# Design review: a minibinder against a ribbon-helix-helix protein

## The starting interface

The starting design was a 67-residue, three-helix minibinder against a ribbon-helix-helix domain-containing protein from an Alphaproteobacteria bacterium.

Target sequence: MKDINKNALNINDGVEPIVSSLISRNITIFGRRTSIRLEPEMWEALNNIAEREGCTIHDLCSLVHIRKGDGTSLTAAIRVFLMLYFRAASSEMGHETAGHGSFTNMKVRARIPSEYDVFFKGKRRLKRHDQGRNIRASAA

Starting design: MSFEEKKKELEEYLKKAVKSPGFKGFSLEQKRVLFMAYAKLLYGGGITKKQFDELVDEVDRVLKENQ

Predicted starting complex, target first:
């Protein structure tokens, strides 16, 4: 075995050493930047799921934020979401029942009130049909 | 549950998942990422680096056997 094992983190065979570091990223939730710390694998999983569902990682995190309980941190809730997504995806019925395959269906199955739609960006261009509403006055 | 029992449980899950239509839209590399994330979630921070490397090998083996 080589002493330089795992020092080439770009090994394409995909065997990477465990790094116990978290990566911090800014995620927009309800128009606010929120700093979230997750392992690299969790960020890549979120991005892959967002791509499949036709949304952004900001949208996924916002959905999780709306649905988490008050006693749960956002990062813990994101990990639960990932676990549930993986378990649903391992079964045809579970995947369809959870509404996977489009972010619109995921929002419906999660019972996200439509008034939250303004906070989701989606892969499409964000559209605002109201003419220059006063947005800054509603900050909580 | 011991590490070996959890490893067997992970293998059984991965063999089912890799064949599931639910993962149809993911590339091989994307599936590898997702399965590694699942393994990390299942075990949390309670395993050694050597144990985690064994899980990595398990994921890679399942993916190669089911391409």
């Amino acid at each position: 075995m080589k002493d330089i094992n795992k020092n080439a983190l770009n090994i394409n065979d995909g065997v990477e050493p465990i790094v116990s570091s978290l990566i911090s990223r800014n995620i927009t939730i309800f128009g606010r930047r929120t700093s979230i710390r997750l392992e690299p694998e969790m960020w890549e999983a979120l991005n892959n799921i967002a791509e499949r569902e036709g949304c952004t990682i900001h949208d996924l995190c916002s959905l999780v934020h709306i649905r988490k309980g008050d006693g749960t941190s956002l990062t813990a809730a994101i990990r639960v979401f990932l676990m549930l997504y993986f378990r649903a995806a391992s079964s045809e019925m579970g995947h369809e029942t959870a509404g996977h395959g489009s972010f619109t269906n995921m929002k419906v199955r999660a019972r996200i009130p439509s008034e939250y739609d303004v906070f989701f960006k989606g892969k499409r261009r964000l559209k605002r049909h109201d003419q220059g509403r006063n947005i800054r006055a509603s900050a909580a | 549950m011991s590490f070996e029992e959890k490893k067997k449980e992970l293998e059984e899950y991965l063999k089912k998942a890799v064949k599931s239509p639910g993962f149809k839209g993911f590339s091989l590399e994307q599936k590898r990422v997702l399965f590694m994330a699942y393994a990390k979630l299942l075990y949390g921070g309670g395993i050694t680096k050597k144990q985690f490397d064994e899980l990595v090998d398990e994921v890679d083996r399942v993916l190669k056997e089911n391409q």

All structures and effects on binding described here were computed, so they are plausible estimates and not measurements.

Binder helix 2 lay across the target's helices, placing L34, A37, Y38 and L41 on a largely hydrophobic patch that included target M42, A45, L82, M83 and F86. Beside it, binder K40 formed a salt bridge with target E41. Binder Y13 in helix 1 and S20 in the following loop hydrogen-bonded to the backbone of target F86 and A89, respectively, while helix 3 rested against target loop residues P17 and I18.

## Helix 2 and the loop before it

The first variant combined F26I and Y38F. Binder F26 had rested on target N48 and R52, and binder Y38 on target M83 and F86. What followed for predicted binding was impairment relative to the starting design. The variant could not be placed reliably on the target. Losing either the ring at position 26 or the hydroxyl at position 38 may have been responsible.

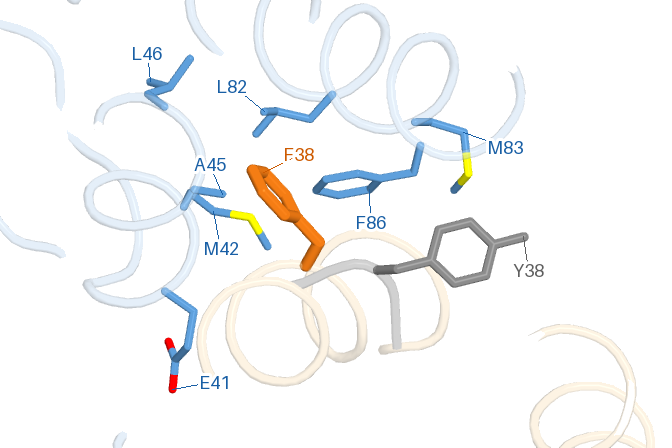
Y38F overlaid on the earlier pose near target L82, M83 and F86, with the old side chain in gray, the new one in orange and target residues in blue. Only one of the repeated predictions is pictured each time, with dashes for its possible hydrogen bonds; the text follows the consensus of the predictions, so the two can differ.

P21K replaced a proline in the binder's first loop that had no consistent contact with the target. The predicted consequence was greatly strengthened binding, and this became the best design so far. K21 lay against target H95, the backbone of binder G22 gained a hydrogen bond to target R52, and binder L34 reached target I49. Removing the rigid proline may have let the loop settle, while lysine supplied extra reach.

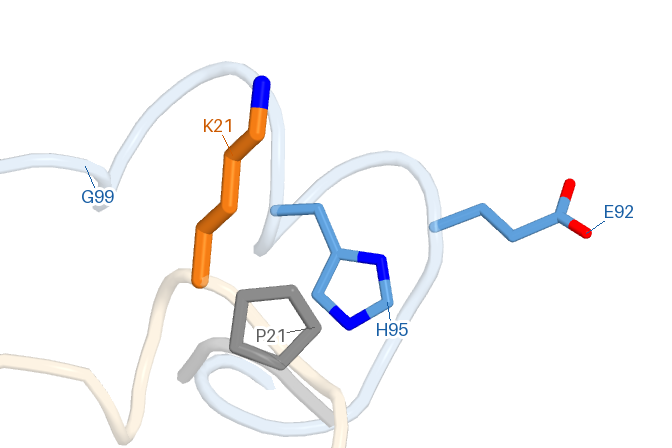
P21K with target E92, H95 and G99.

V33K put a long, charged side chain in helix 2, where valine had touched target E44. With it in place, modelled binding was far weaker than for the best design so far. No dependable bound arrangement emerged. Although lysine could in principle pair with the glutamate, the site may suit a compact, nonpolar side chain better.

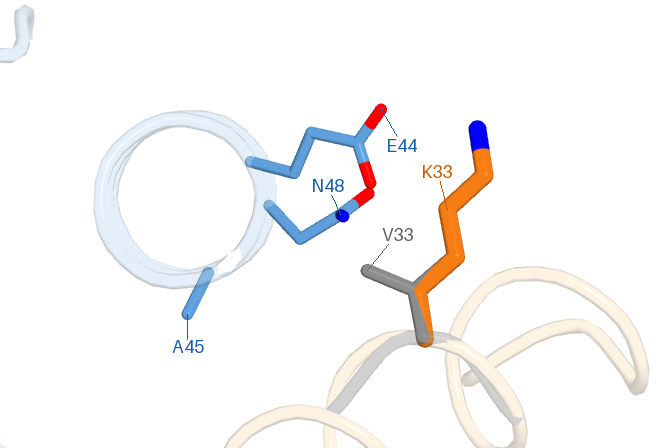
V33K overlaid on the earlier pose, with target E44, A45 and N48.

## The edges of the interface

The binder was next changed by Q30Y and T48L. Q30 in helix 2 had hydrogen-bonded to target N48 and E51, and T48 in the second loop had touched target V15. What followed was a large predicted impairment, with the binder's position left uncertain. Tyrosine probably could not reproduce the hydrogen bonds of the glutamine amide, although T48L may have contributed too.

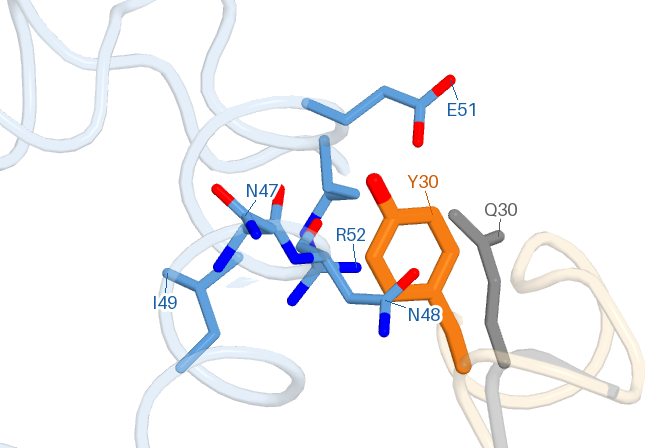
Q30Y overlaid on the earlier pose, with target N48, E51 and R52.

I47A shortened a residue in the binder's second loop that had only grazed target P17 and I18. The computed consequence was greatly weakened binding, without a well-defined complex. Such light contacts do not explain the loss. The isoleucine may instead have supported the binder's own fold between helices 2 and 3.

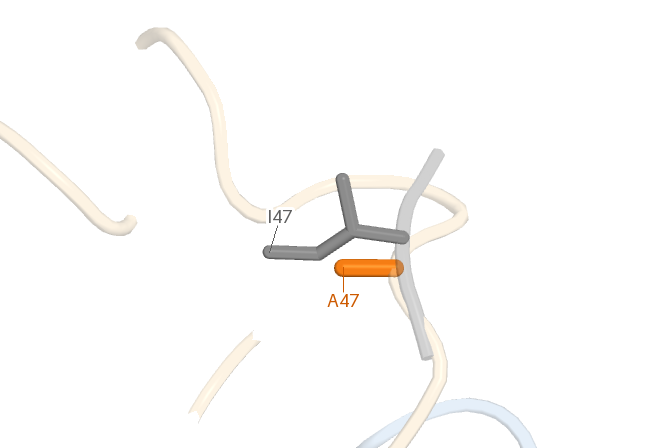
I47A overlaid on the earlier pose, with no target residue close enough to draw.

K16Q removed the charge from a helix 1 residue that had brushed target S90. With this substitution, binding was expected to be weaker than for the best design so far. Glutamine kept the same marginal contact, so the interface offered no clear explanation.

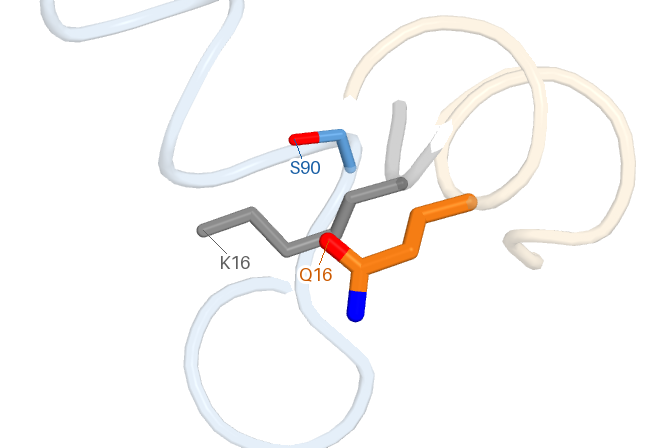
K16Q with target S90.

G22E added an acidic side chain to the first-loop glycine whose backbone had hydrogen-bonded to target R52. A large impairment of predicted binding followed, and the binder found no reliable placement. Glycine permits tight approaches and backbone angles that other residues disfavor, and the loop may have needed either.

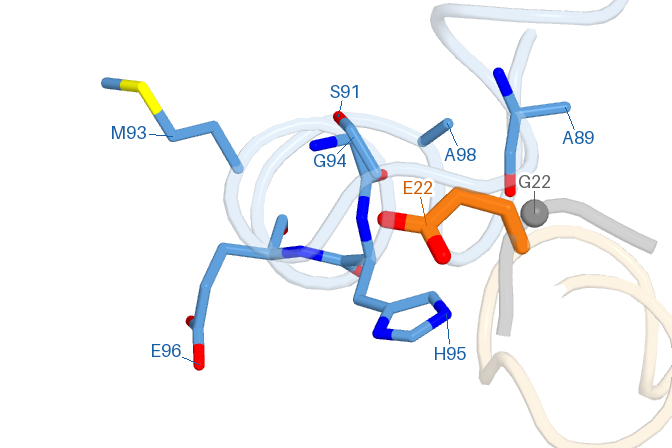
G22E overlaid on the earlier pose, with target A89, H95 and E96.

## The central stretch of helix 2

L41R introduced a charge where the binder's leucine had nestled among target M42, R79, L82 and M83. The predicted consequence was much weaker binding. The complex was poorly defined, plausibly because arginine would have to bury its charge among hydrophobic side chains and close to another arginine.

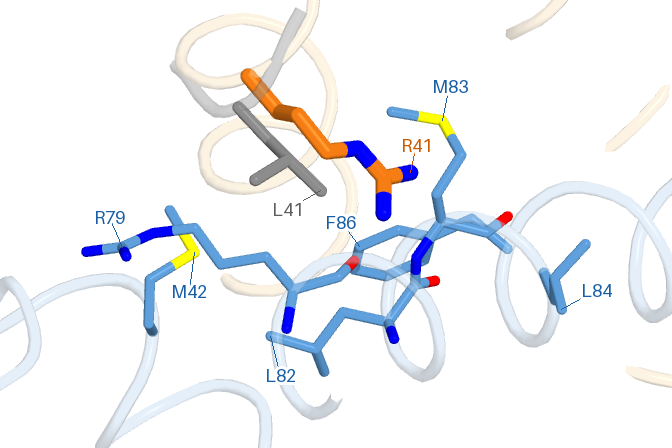
L41R overlaid on the earlier pose, with target M42, R79, L82 and M83.

A37E and K50N came together. Binder A37 had sat against target E41, whereas K50 in binder helix 3 had no persistent target contact. With both in place, computed binding was far weaker than for the best design so far, and the docking was uncertain. Crowding and repulsion between the new glutamate and target E41 seem likely, but A37E was not tested alone.

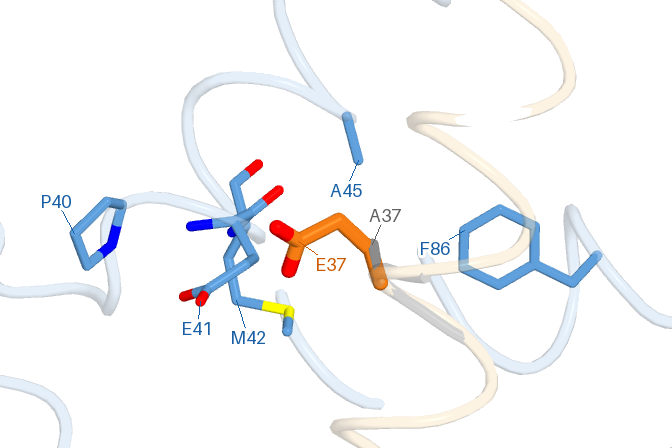
A37E overlaid on the earlier pose, with target E41, M42 and F86.

Y38M exchanged the binder ring lying on target M83 and F86 for a flexible side chain. What followed for modelled binding was a large impairment. Methionine touched target L82, M83 and F86, but the binder shifted. Its A17 and F35 now met target F86, and its A37 met target M42. Meanwhile, binder Y13 lost its hydrogen bond to target F86 and its contact with target S90, and binder G22 lost its bond to target R52. The tyrosine apparently held an orientation that the added hydrophobic contacts could not make up for.

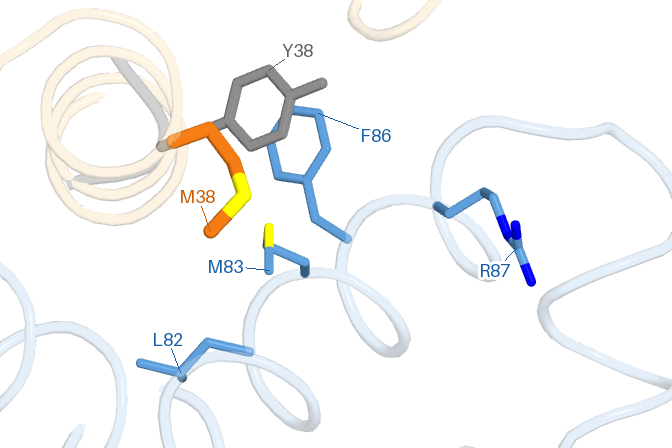
Y38M with target L82, M83, F86 and R87.

M36I altered a helix 2 residue with no sustained target contact. The predicted consequence was strengthened binding, and M36I joined P21K in the best design so far. Isoleucine only skimmed target E41, and the hydrogen bond from binder G22 to target R52 disappeared. These contacts do not account for the gain, which might reflect better packing within the binder.

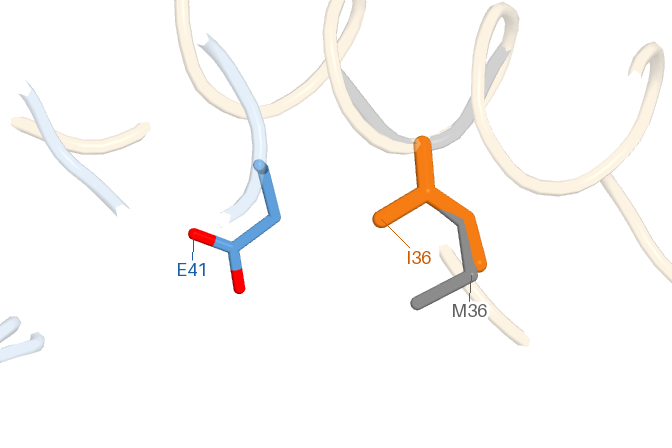
M36I with target E41.

## Helix 1 and the first loop

The next variant paired K16T with F23Y. In the best design so far, binder K16 had touched target S91, and binder F23 had lain on target F86, A89 and S90. With the pair in place, predicted binding was stronger, and both were carried forward. T16 lightly touched target S90, Y23 retained target A89 and S90, and binder K40 gained contact with target I18. Tyrosine may suit this partly polar surface by keeping the ring and adding a hydroxyl, but neither substitution can be credited separately.

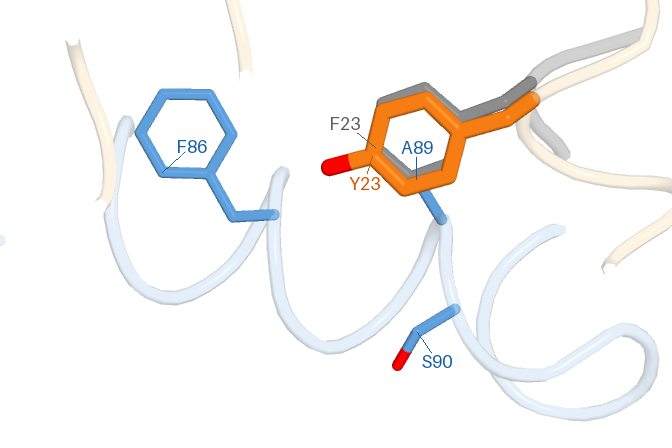
F23Y with target F86, A89 and S90.

G22N changed the loop glycine, which by then made only glancing contact with target R52, A89 and H95. A large computed impairment followed, with no trustworthy bound structure. Since neutral asparagine fared poorly as glutamate had, the likely requirement was glycine's small size or backbone freedom.

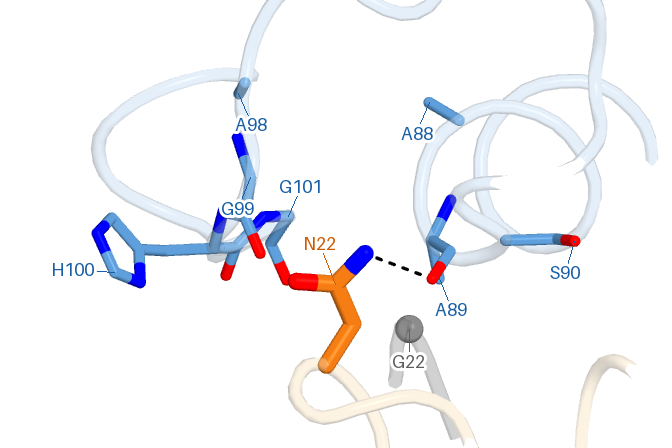
G22N with target A89, S90, G99 and H100.

Y13T and Y23Q removed two binder rings. Y13 had hydrogen-bonded to the backbone of target F86 and leaned on F86 and S90, while Y23 had covered target A89 and S90. The expected consequence was greatly weakened binding, and the binder's placement became unclear. Threonine was probably too short to replace Y13, and glutamine lacked a broad packing face, though the two effects were not separated.

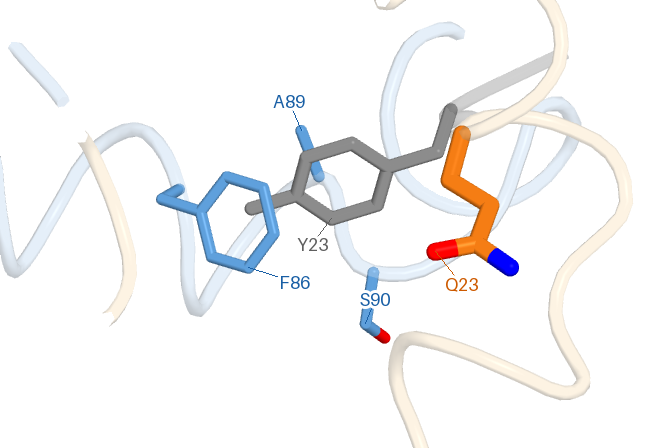
Y23Q with target F86, A89 and S90.

Y23W enlarged the binder ring on target A89 and S90, and the accompanying V33R replaced the helix 2 valine beside target E44. With both in place, modelled binding was far weaker than for the best design so far. No convincing pose was found. The result resembled that of V33K, consistent with a poor fit for long, basic residues there, but tryptophan's bulk could also have mattered.

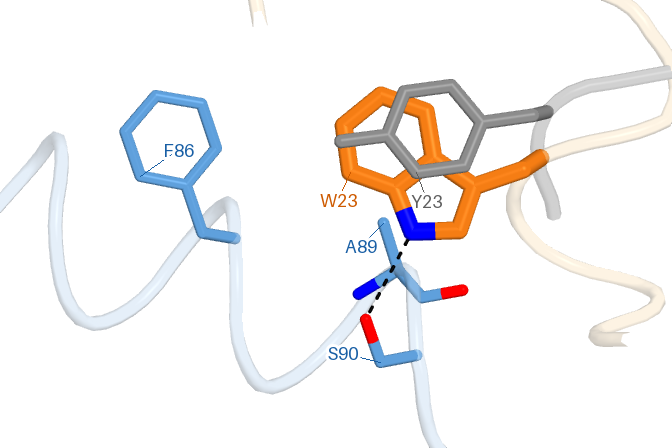
Y23W with target F86, A89 and S90.

## The salt bridge on helix 2

K40D reversed the charge of the binder lysine that had paired with target E41 and lain against target I18 and M42. What followed for predicted binding was a large impairment, without a settled binding mode. Aspartate would be expected to repel target E41 and to lack the reach for lysine's packing contacts.

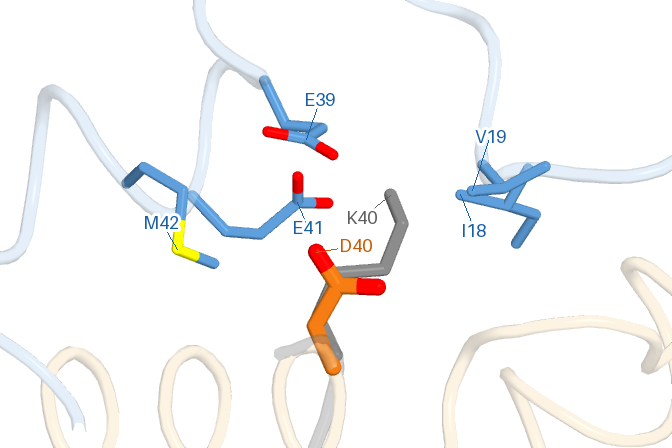
K40D overlaid on the earlier pose, with target I18, E39, E41 and M42.

## The interface as a whole

The best design overall carried K16T, P21K, F23Y and M36I. It ranked far above the starting design in predicted binding, and its interface was modelled with confidence.

Final design: MSFEEKKKELEEYLKTAVKSKGYKGFSLEQKRVLFIAYAKLLYGGGITKKQFDELVDEVDRVLKENQ

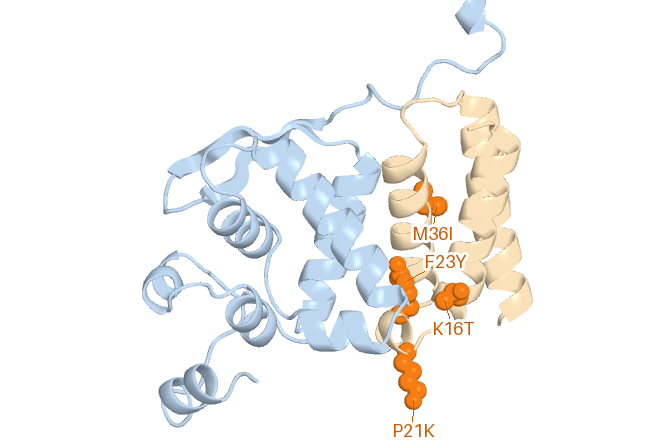
The final complex, with the target in pale blue, the binder in pale orange and side chains that differ from the start as orange spheres.

The predictions favored a binder helix presenting hydrophobic side chains to the target patch around M42, L82, M83 and F86. On the binder, that meant leucines at 34 and 41, a small alanine at 37 and tyrosine at 38. Polar partners flanked this core, with binder K40 pairing with target E41 and binder Q30 hydrogen-bonding to target N48 and E51. A second contact area placed binder Y13, S20 and Y23 along target F86, A89 and S90. In the first loop, the predictions preferred glycine at 22 and lysine over proline at 21, where it finally lay against target E92. They also favored isoleucine at binder positions 36 and 47 despite little target contact.

The clearest binder changes to avoid were lysine at 33, aspartate at 40, arginine at 41, methionine at 38, alanine at 47 and a side chain at 22, with a smaller penalty for glutamine at 16. The case for keeping binder Y13, F26, Q30, A37 and the ring at 23 was less direct, resting on their modelled contacts and on paired substitutions.